The target is a thermonuclease family protein from Roseobacteraceae, possibly a single domain of it.

Target sequence: MVDGDTLWLGRIKVRLNGIDAPERGQPRFAAATRALRDVTRGQVVTRRLNGEKSYDRYIGSCFVGSVDVAAFVIASGNALDCARYSGGRYRSLETQEARRYITQAPYC

Starting nanobody, numbered sequentially along its chain: QVQLVESGGGLVQPGRSLRLSCAASGYSYRFYLMAWYRQAPGKQRELVASIMSDGSTNYADSVKGRFTISRDNGKNTVYLQMNSLKPEDTAVYYCNVNVLTYWGQGTQVTVSS

In silico complex, binder last:
Amino acid sequence: MVDGDTLWLGRIKVRLNGIDAPERGQPRFAAATRALRDVTRGQVVTRRLNGEKSYDRYIGSCFVGSVDVAAFVIASGNALDCARYSGGRYRSLETQEARRYITQAPYC
Amino acid sequence: QVQLVESGGGLVQPGRSLRLSCAASGYSYRFYLMAWYRQAPGKQRELVASIMSDGSTNYADSVKGRFTISRDNGKNTVYLQMNSLKPEDTAVYYCNVNVLTYWGQGTQVTVSS
Repeated sequence: MVDGDTLWLGRIKVRLNGIDAPERGQPRFAAATRALRDVTRGQVVTRRLNGEKSYDRYIGSCFVGSVDVAAFVIASGNALDCARYSGGRYRSLETQEARRYITQAPYC
Repeated sequence: QVQLVESGGGLVQPGRSLRLSCAASGYSYRFYLMAWYRQAPGKQRELVASIMSDGSTNYADSVKGRFTISRDNGKNTVYLQMNSLKPEDTAVYYCNVNVLTYWGQGTQVTVSS
């Protein structure tokens, strides 16, 4: 597990598309990391990569059964929708606490 | 597939209370997050309250202090106690678990004089 929007799947690193999770040193960093770990721990994680890479990461979505793990982290109050890349797909899942305490990255 | 059955809605006067229930069953391995959303006519669905398996909660500002979310892990059931109801709380209320992308029929709550 890397952080709240990036995880290891075998030998590859996947950056979850359309989610803006706190970076190290920001409020809720540990909680976001823990949320992603909790929803994926002990589960089969299915990936859907969009063919893009960013540095050492593939870009895409990950699922546990029918659960979009990015949606889970956002709905748990630990990340924001990143509308530039999501098209607003996760906006309705944001908690007001997350909007209050998480500063959105400028590229969203 | 996870099945979600919402109940407890109705027509009530302002200031009254309702308690909503949602039973979750089916293929889910664990219910880490249970939540209530609502959708009023002509508006987007919005989060009302959520509760994690560790008991931590989130509330929309419009319902804080009036609504209480709770869960019974033995029954895989989430509850929403709605006190001091206002006309603006009128909506169809939906539960969701682990942020599933599909929704049930919901339960109608109408607050009217």

All structures and effects on binding are computed, not measured, and each outcome reflects how a predicted interface was rated.

The first round tests T57V+N58K in CDR2, and the variant is predicted to associate with the target less readily than the starting design. Binder T57 has no consistent contact beforehand, while N58 rests against target loop residue T95. Lysine brings greater length and a positive charge to that spot, but the variant cannot be placed reliably, so the cause remains open. The starting sequence stays as the working design.

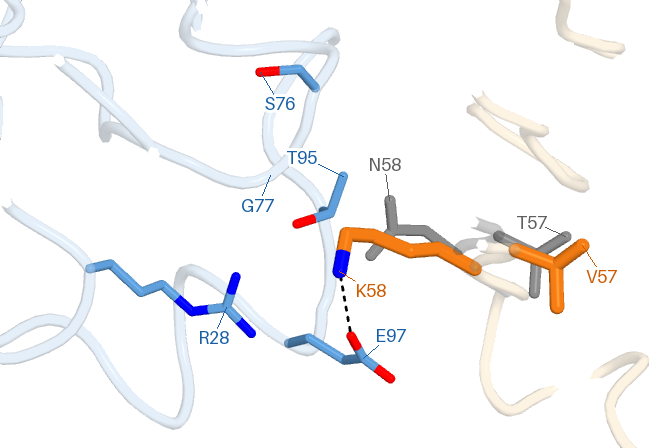
T57V+N58K near target S76, T95 and E97, with old side chains in gray, new ones in orange and target residues in blue. Throughout, dashed lines are the polar contacts of just the one model drawn; the text goes by what most predictions agree on, which may be fewer bonds.

With Y29R+V99I, the binder is predicted to hold the target less tightly. In the working design, Y29 of CDR1 lies against target Q43, and V99 of CDR3 sits among the hydrophobic helical residues A71, F72, A75 and L93. Isoleucine may crowd this patch, or arginine may replace the aromatic ring poorly. No dependable binding mode emerges to tell these apart, and both changes are dropped.

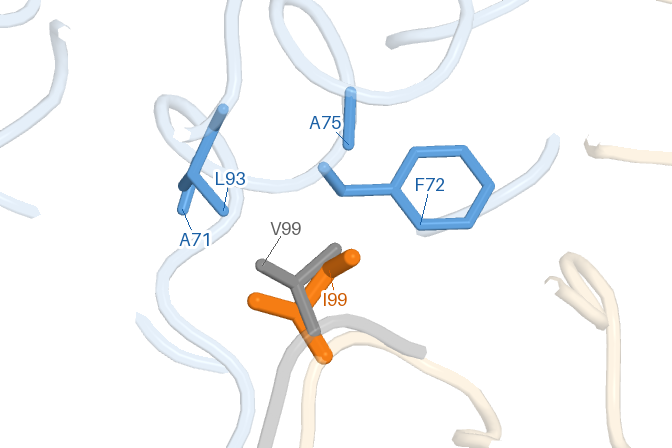
V99I beside target A71, F72, A75 and L93.

When it comes to R30H+L100K, modelled binding gets worse. Binder R30 originally hydrogen bonds to the backbone of target R41, despite their like charges, and binder L100 only grazes target S66 and V67. The pair removes a positive charge from CDR1 and adds one to CDR3. Its position on the target is too uncertain to assign the loss to either change, and it is set aside.

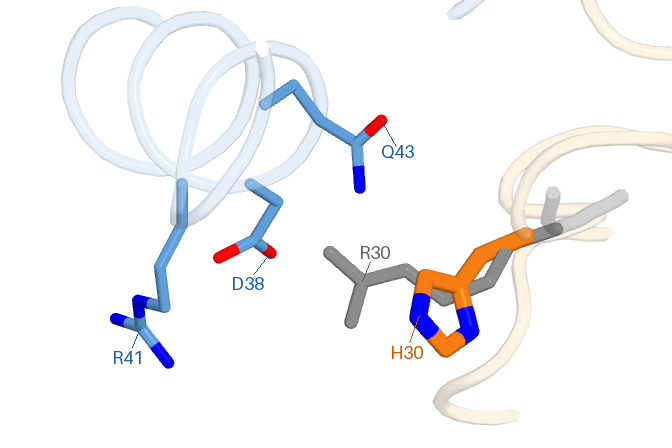
R30H with target D38, R41 and Q43.

In the next round, R30S+Y32L is predicted to strengthen binding. Binder S30 makes no lasting contact, giving up both the hydrogen bond to target R41 and the closeness of two positive charges. Binder Y32 had hydrogen bonded to the backbone of target D38 and leaned on D38, V39 and F72. L32 keeps the hydrophobic contacts with V39 and F72, and binder M52 now reaches F72 as well. Relief of repulsion and a more compact nonpolar fit are both plausible, though their shares cannot be separated. This variant becomes the working design.

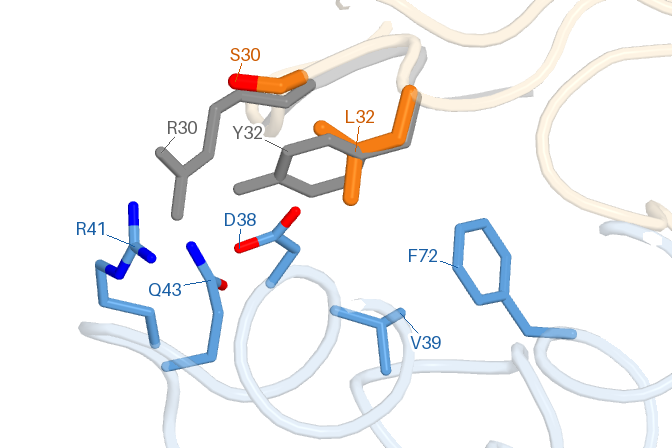
R30S+Y32L with target D38, V39, R41 and F72.

For the S50G+L100E mutant, computed binding is greatly diminished. Before the changes, binder S50 just brushes target A75 and binder L100 just brushes target S66. Glycine can loosen a strand, and glutamate introduces a charge on a long side chain, but these faint contacts do not explain so large a loss. The variant has no reliable docked arrangement and is not kept.

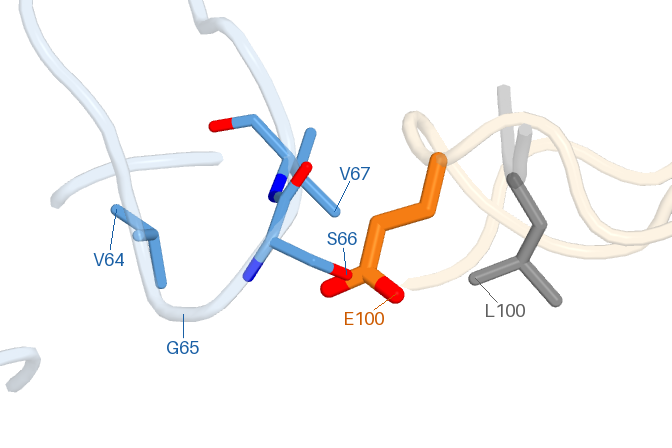
L100E laid onto the earlier design's pose, near target V64, G65, S66 and V67.

Against the target, the S50T variant is predicted to perform about on par with the working design. Threonine adds a methyl group yet still only skims target A75. Elsewhere, binder L100 and T101 gain contacts with target S66, while binder M52 leaves F72 and binder D61 loses a backbone hydrogen bond to Q96. These shifts may roughly cancel, and S50 is retained.

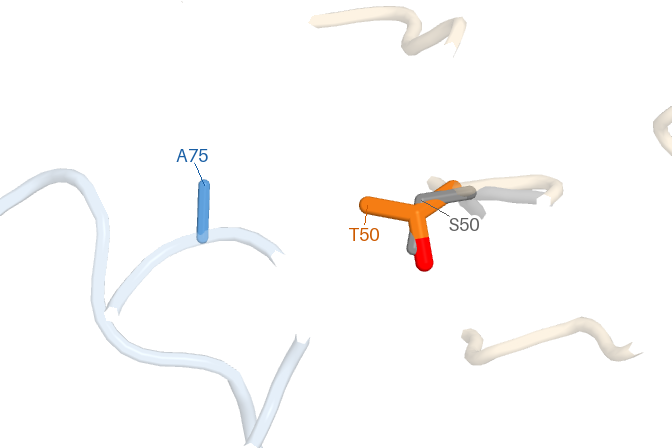
S50T next to target A75.

The N58D variant is expected to associate about as readily as the working design. Aspartate preserves the contact with target T95 and exchanges a hydrogen bond to the backbone of S76 for bonds to the backbone of Q96 and E97. It also brings a negative charge close to E97, and binder D61 loses its salt bridge with target R100. The new bonds seem to be offset by these costs, so N58 stays.

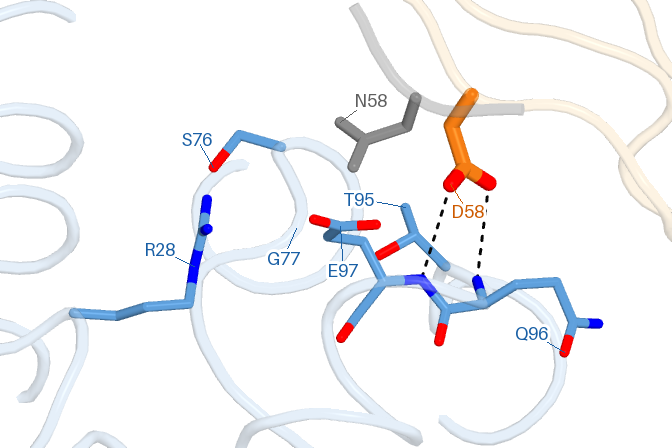
N58D among target S76, T95, Q96 and E97.

With L33S, the binder is predicted to grip the target far less tightly. Leucine at this CDR1 position covers target F72 and A75, on the exposed face of a helix. A short, polar serine would probably leave that nonpolar surface poorly covered, although the variant yields no trustworthy complex in which to check this. The change is discarded.

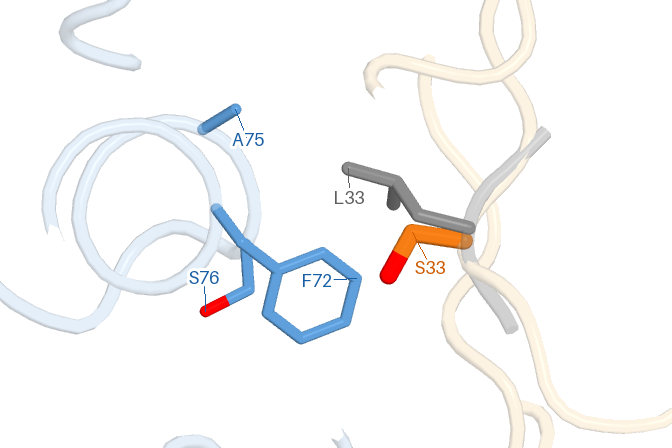
L33S laid onto the earlier design's pose, facing target F72, A75 and S76.

As for Y27F, modelled binding stays about where it was. Neither residue at this CDR1 position makes steady contact with the target, so the tyrosine hydroxyl appears to matter little. A salt bridge forms elsewhere, between binder D54 and target R34, without a net benefit. The working design keeps Y27.

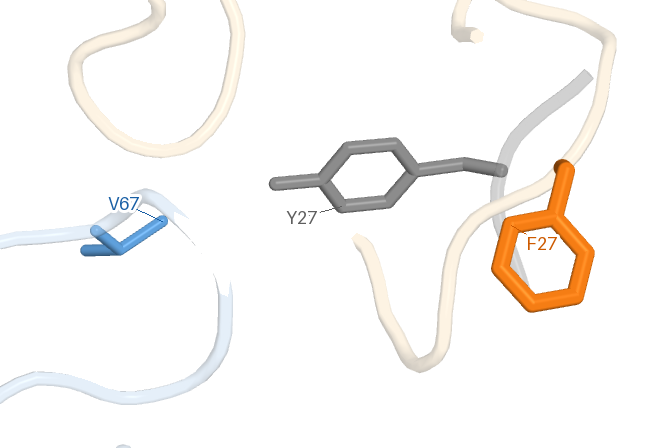
Y27F, shown with target V67.

The following change, L33G, is predicted to weaken binding severely. Glycine removes the side chain that meets target F72 and A75 and makes the backbone more flexible, and the variant finds no convincing placement. Since both serine and glycine fare badly, the likely problem is the loss of leucine's hydrophobic bulk. L33 is retained.

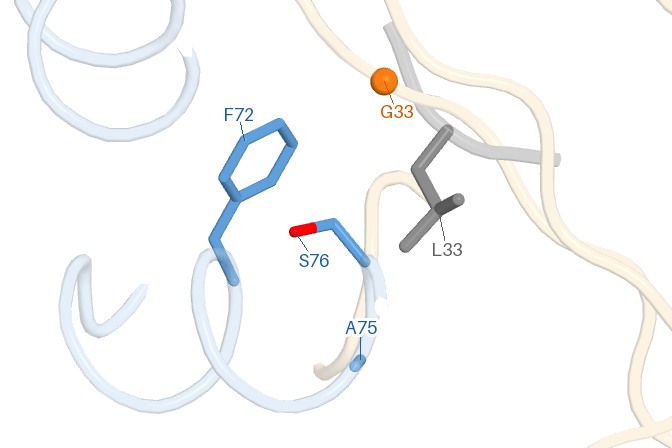
L33G opposite target F72, A75 and S76.

In the V99A mutant, computed binding is greatly enhanced. In the working design, valine contacts target A71 and L93, whereas alanine touches only A71. Although binder M52 loses F72, the next CDR3 residues engage the target loop: L100 settles against S66, and T101 hydrogen bonds to its backbone. A smaller side chain may let CDR3 seat more comfortably, which would also fit the earlier decline of the pair containing V99I. The S66 contacts are unlikely to be the whole explanation, since they also appear with S50T. V99A is carried forward.

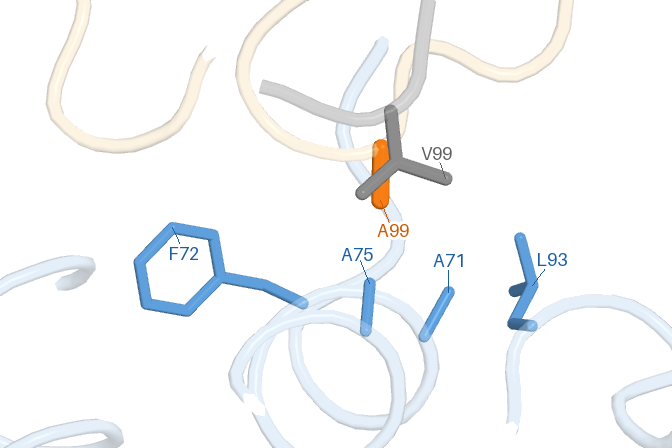
V99A beside target A71, F72, A75 and L93.

The L33F+Y102S variant is predicted to perform far worse than the working design. Binder F33 keeps target F72 and A75 and extends to S76, and binder A99 gains contact with F72. Meanwhile, replacing Y102 with serine removes a CDR3 contact with target S66. The ring at position 33 may be too bulky, or the missing tyrosine may matter. This round cannot distinguish the two, and neither change is adopted.

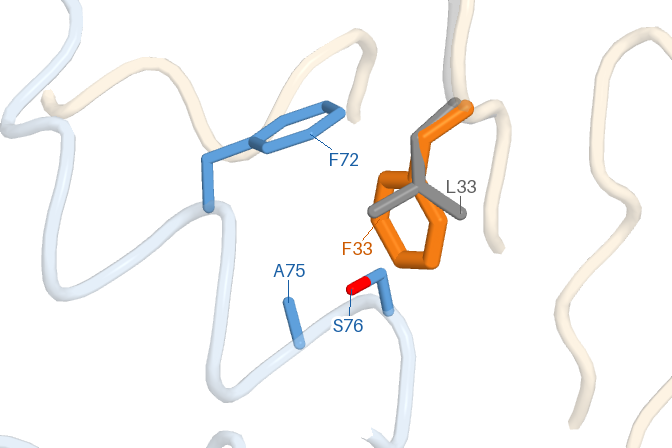
L33F against target F72, A75 and S76.

The Y29S+L100P variant is expected to associate less readily than the working design. Binder Y29 had been lying against target Q43 and V64, and serine holds neither. Binder L100 had contacted S66 and V67, whereas proline scarcely reaches S66. Binder T101 also loses its hydrogen bonds to the S66 backbone, and Y102 loses its contact there. Proline's constrained backbone may pull CDR3 out of register, but the lost aromatic contact could contribute too. The pair is dropped.

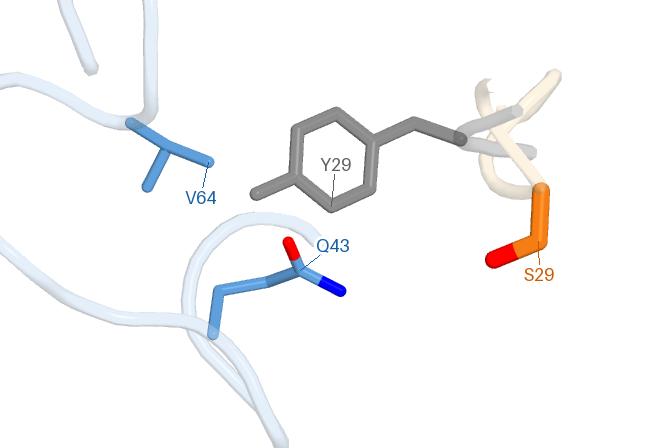
Y29S with target Q43 and V64.

With L33Y, the binder is predicted to bind much less tightly. Tyrosine still meets target F72 and A75, but the surrounding contacts rearrange. Binder L32 loses D38, Y37 loses L93 and N98 loses F72, while new contacts arise from binder M52, L100 and Y102. An oversized ring probably disturbs the fit across the helical face, which is consistent with the pair containing L33F. Leucine remains in place.

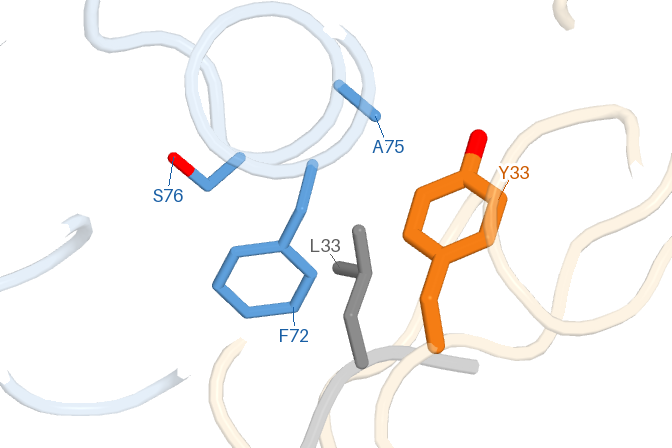
L33Y against target F72, A75 and S76.

When it comes to L100D, modelled binding gets better. Aspartate preserves leucine's contacts with target S66 and V67 and adds a hydrogen bond to S66, although binder Y102 loses touch with that residue. A short hydrogen bond acceptor seems well matched to this polar loop position. The earlier glutamate was tested alongside S50G and before V99A, so it offers no clean comparison of side chain length. L100D joins the working design.

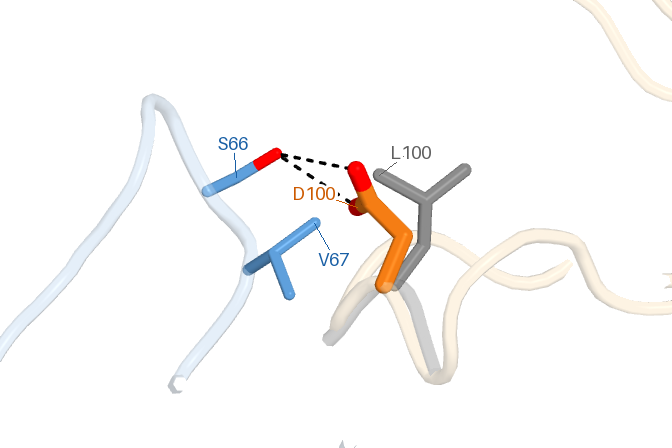
L100D at target S66 and V67.

The pair N98T+T101S is predicted to weaken binding sharply. Binder N98 rests on target F72, while binder T101 forms hydrogen bonds with the S66 backbone, including through its own main chain. Serine retains a hydroxyl, whereas threonine at position 98 introduces branching close to the backbone, which might distort CDR3. That remains conjecture, because the changes come together and the variant's placement is unreliable. Neither is kept.

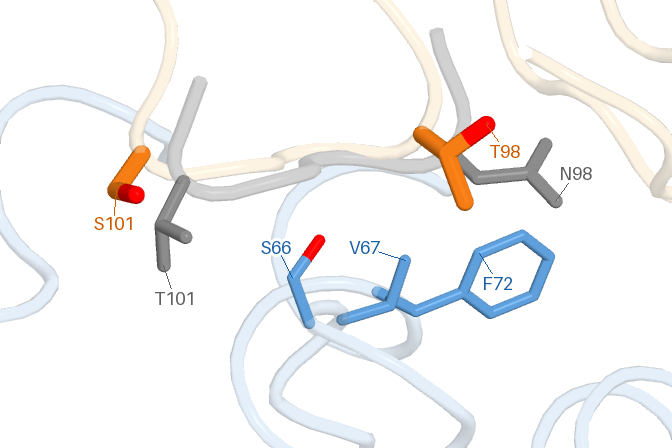
N98T+T101S near target S66, V67 and F72.

For the F31I+T101A mutant, computed binding is enhanced. Binder position 31 has no persistent target contact with either side chain. A101 gives up threonine's additional hydrogen bond but keeps the main chain bond with target S66, suggesting that the hydroxyl is dispensable. Elsewhere, binder Y29 gains contact with target V64, and binder N98 with V67. Slightly different seating of the loops could account for the gain, but neither change can be credited alone. Both are carried forward.

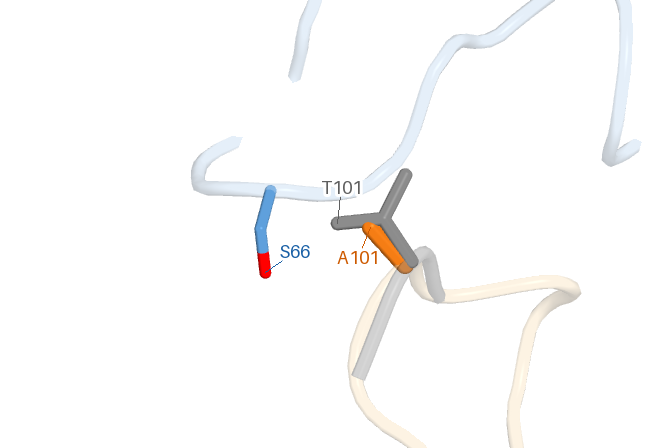
T101A next to target S66.

The best design overall carries R30S+F31I+Y32L+V99A+L100D+T101A. It is predicted to bind far better than the starting nanobody, and its interface is modelled with confidence.

Final sequence: QVQLVESGGGLVQPGRSLRLSCAASGYSYSILLMAWYRQAPGKQRELVASIMSDGSTNYADSVKGRFTISRDNGKNTVYLQMNSLKPEDTAVYYCNVNADAYWGQGTQVTVSS

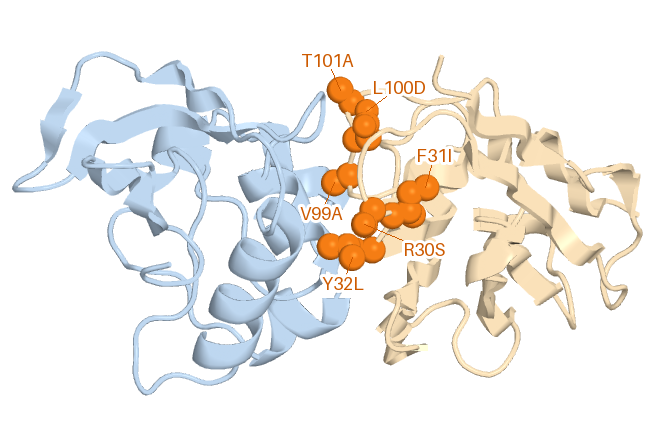
The whole final complex, with the target in pale blue, the binder in pale orange and the side chains that differ from the start as orange spheres.

The predictions favor a binder that covers the target's hydrophobic helical surface with carefully sized side chains. Binder position 33, over target A75 and near F72, is best served by leucine, as both smaller and aromatic replacements fare much worse. Position 99 favors a small alanine against target A71. Leucine at position 32 suits target D38, V39 and F72, although it was introduced together with the removal of arginine at position 30, near target R41.

Along the target loop from V64 to V67, the models favor a short polar acceptor such as aspartate at binder position 100 and a main chain hydrogen bond from position 101 to S66. Binder Y29 and N98 add contacts here and are worth preserving, though they were only replaced in pairs. On the other flank, binder Y37 meets target L93, L47 and N58 meet T95, and D61 forms a salt bridge with R100. The predictions argue against shrinking or enlarging L33 and against extra bulk at position 99. More tentatively, they disfavor proline or long charged side chains at position 100, and a positive charge beside target R41.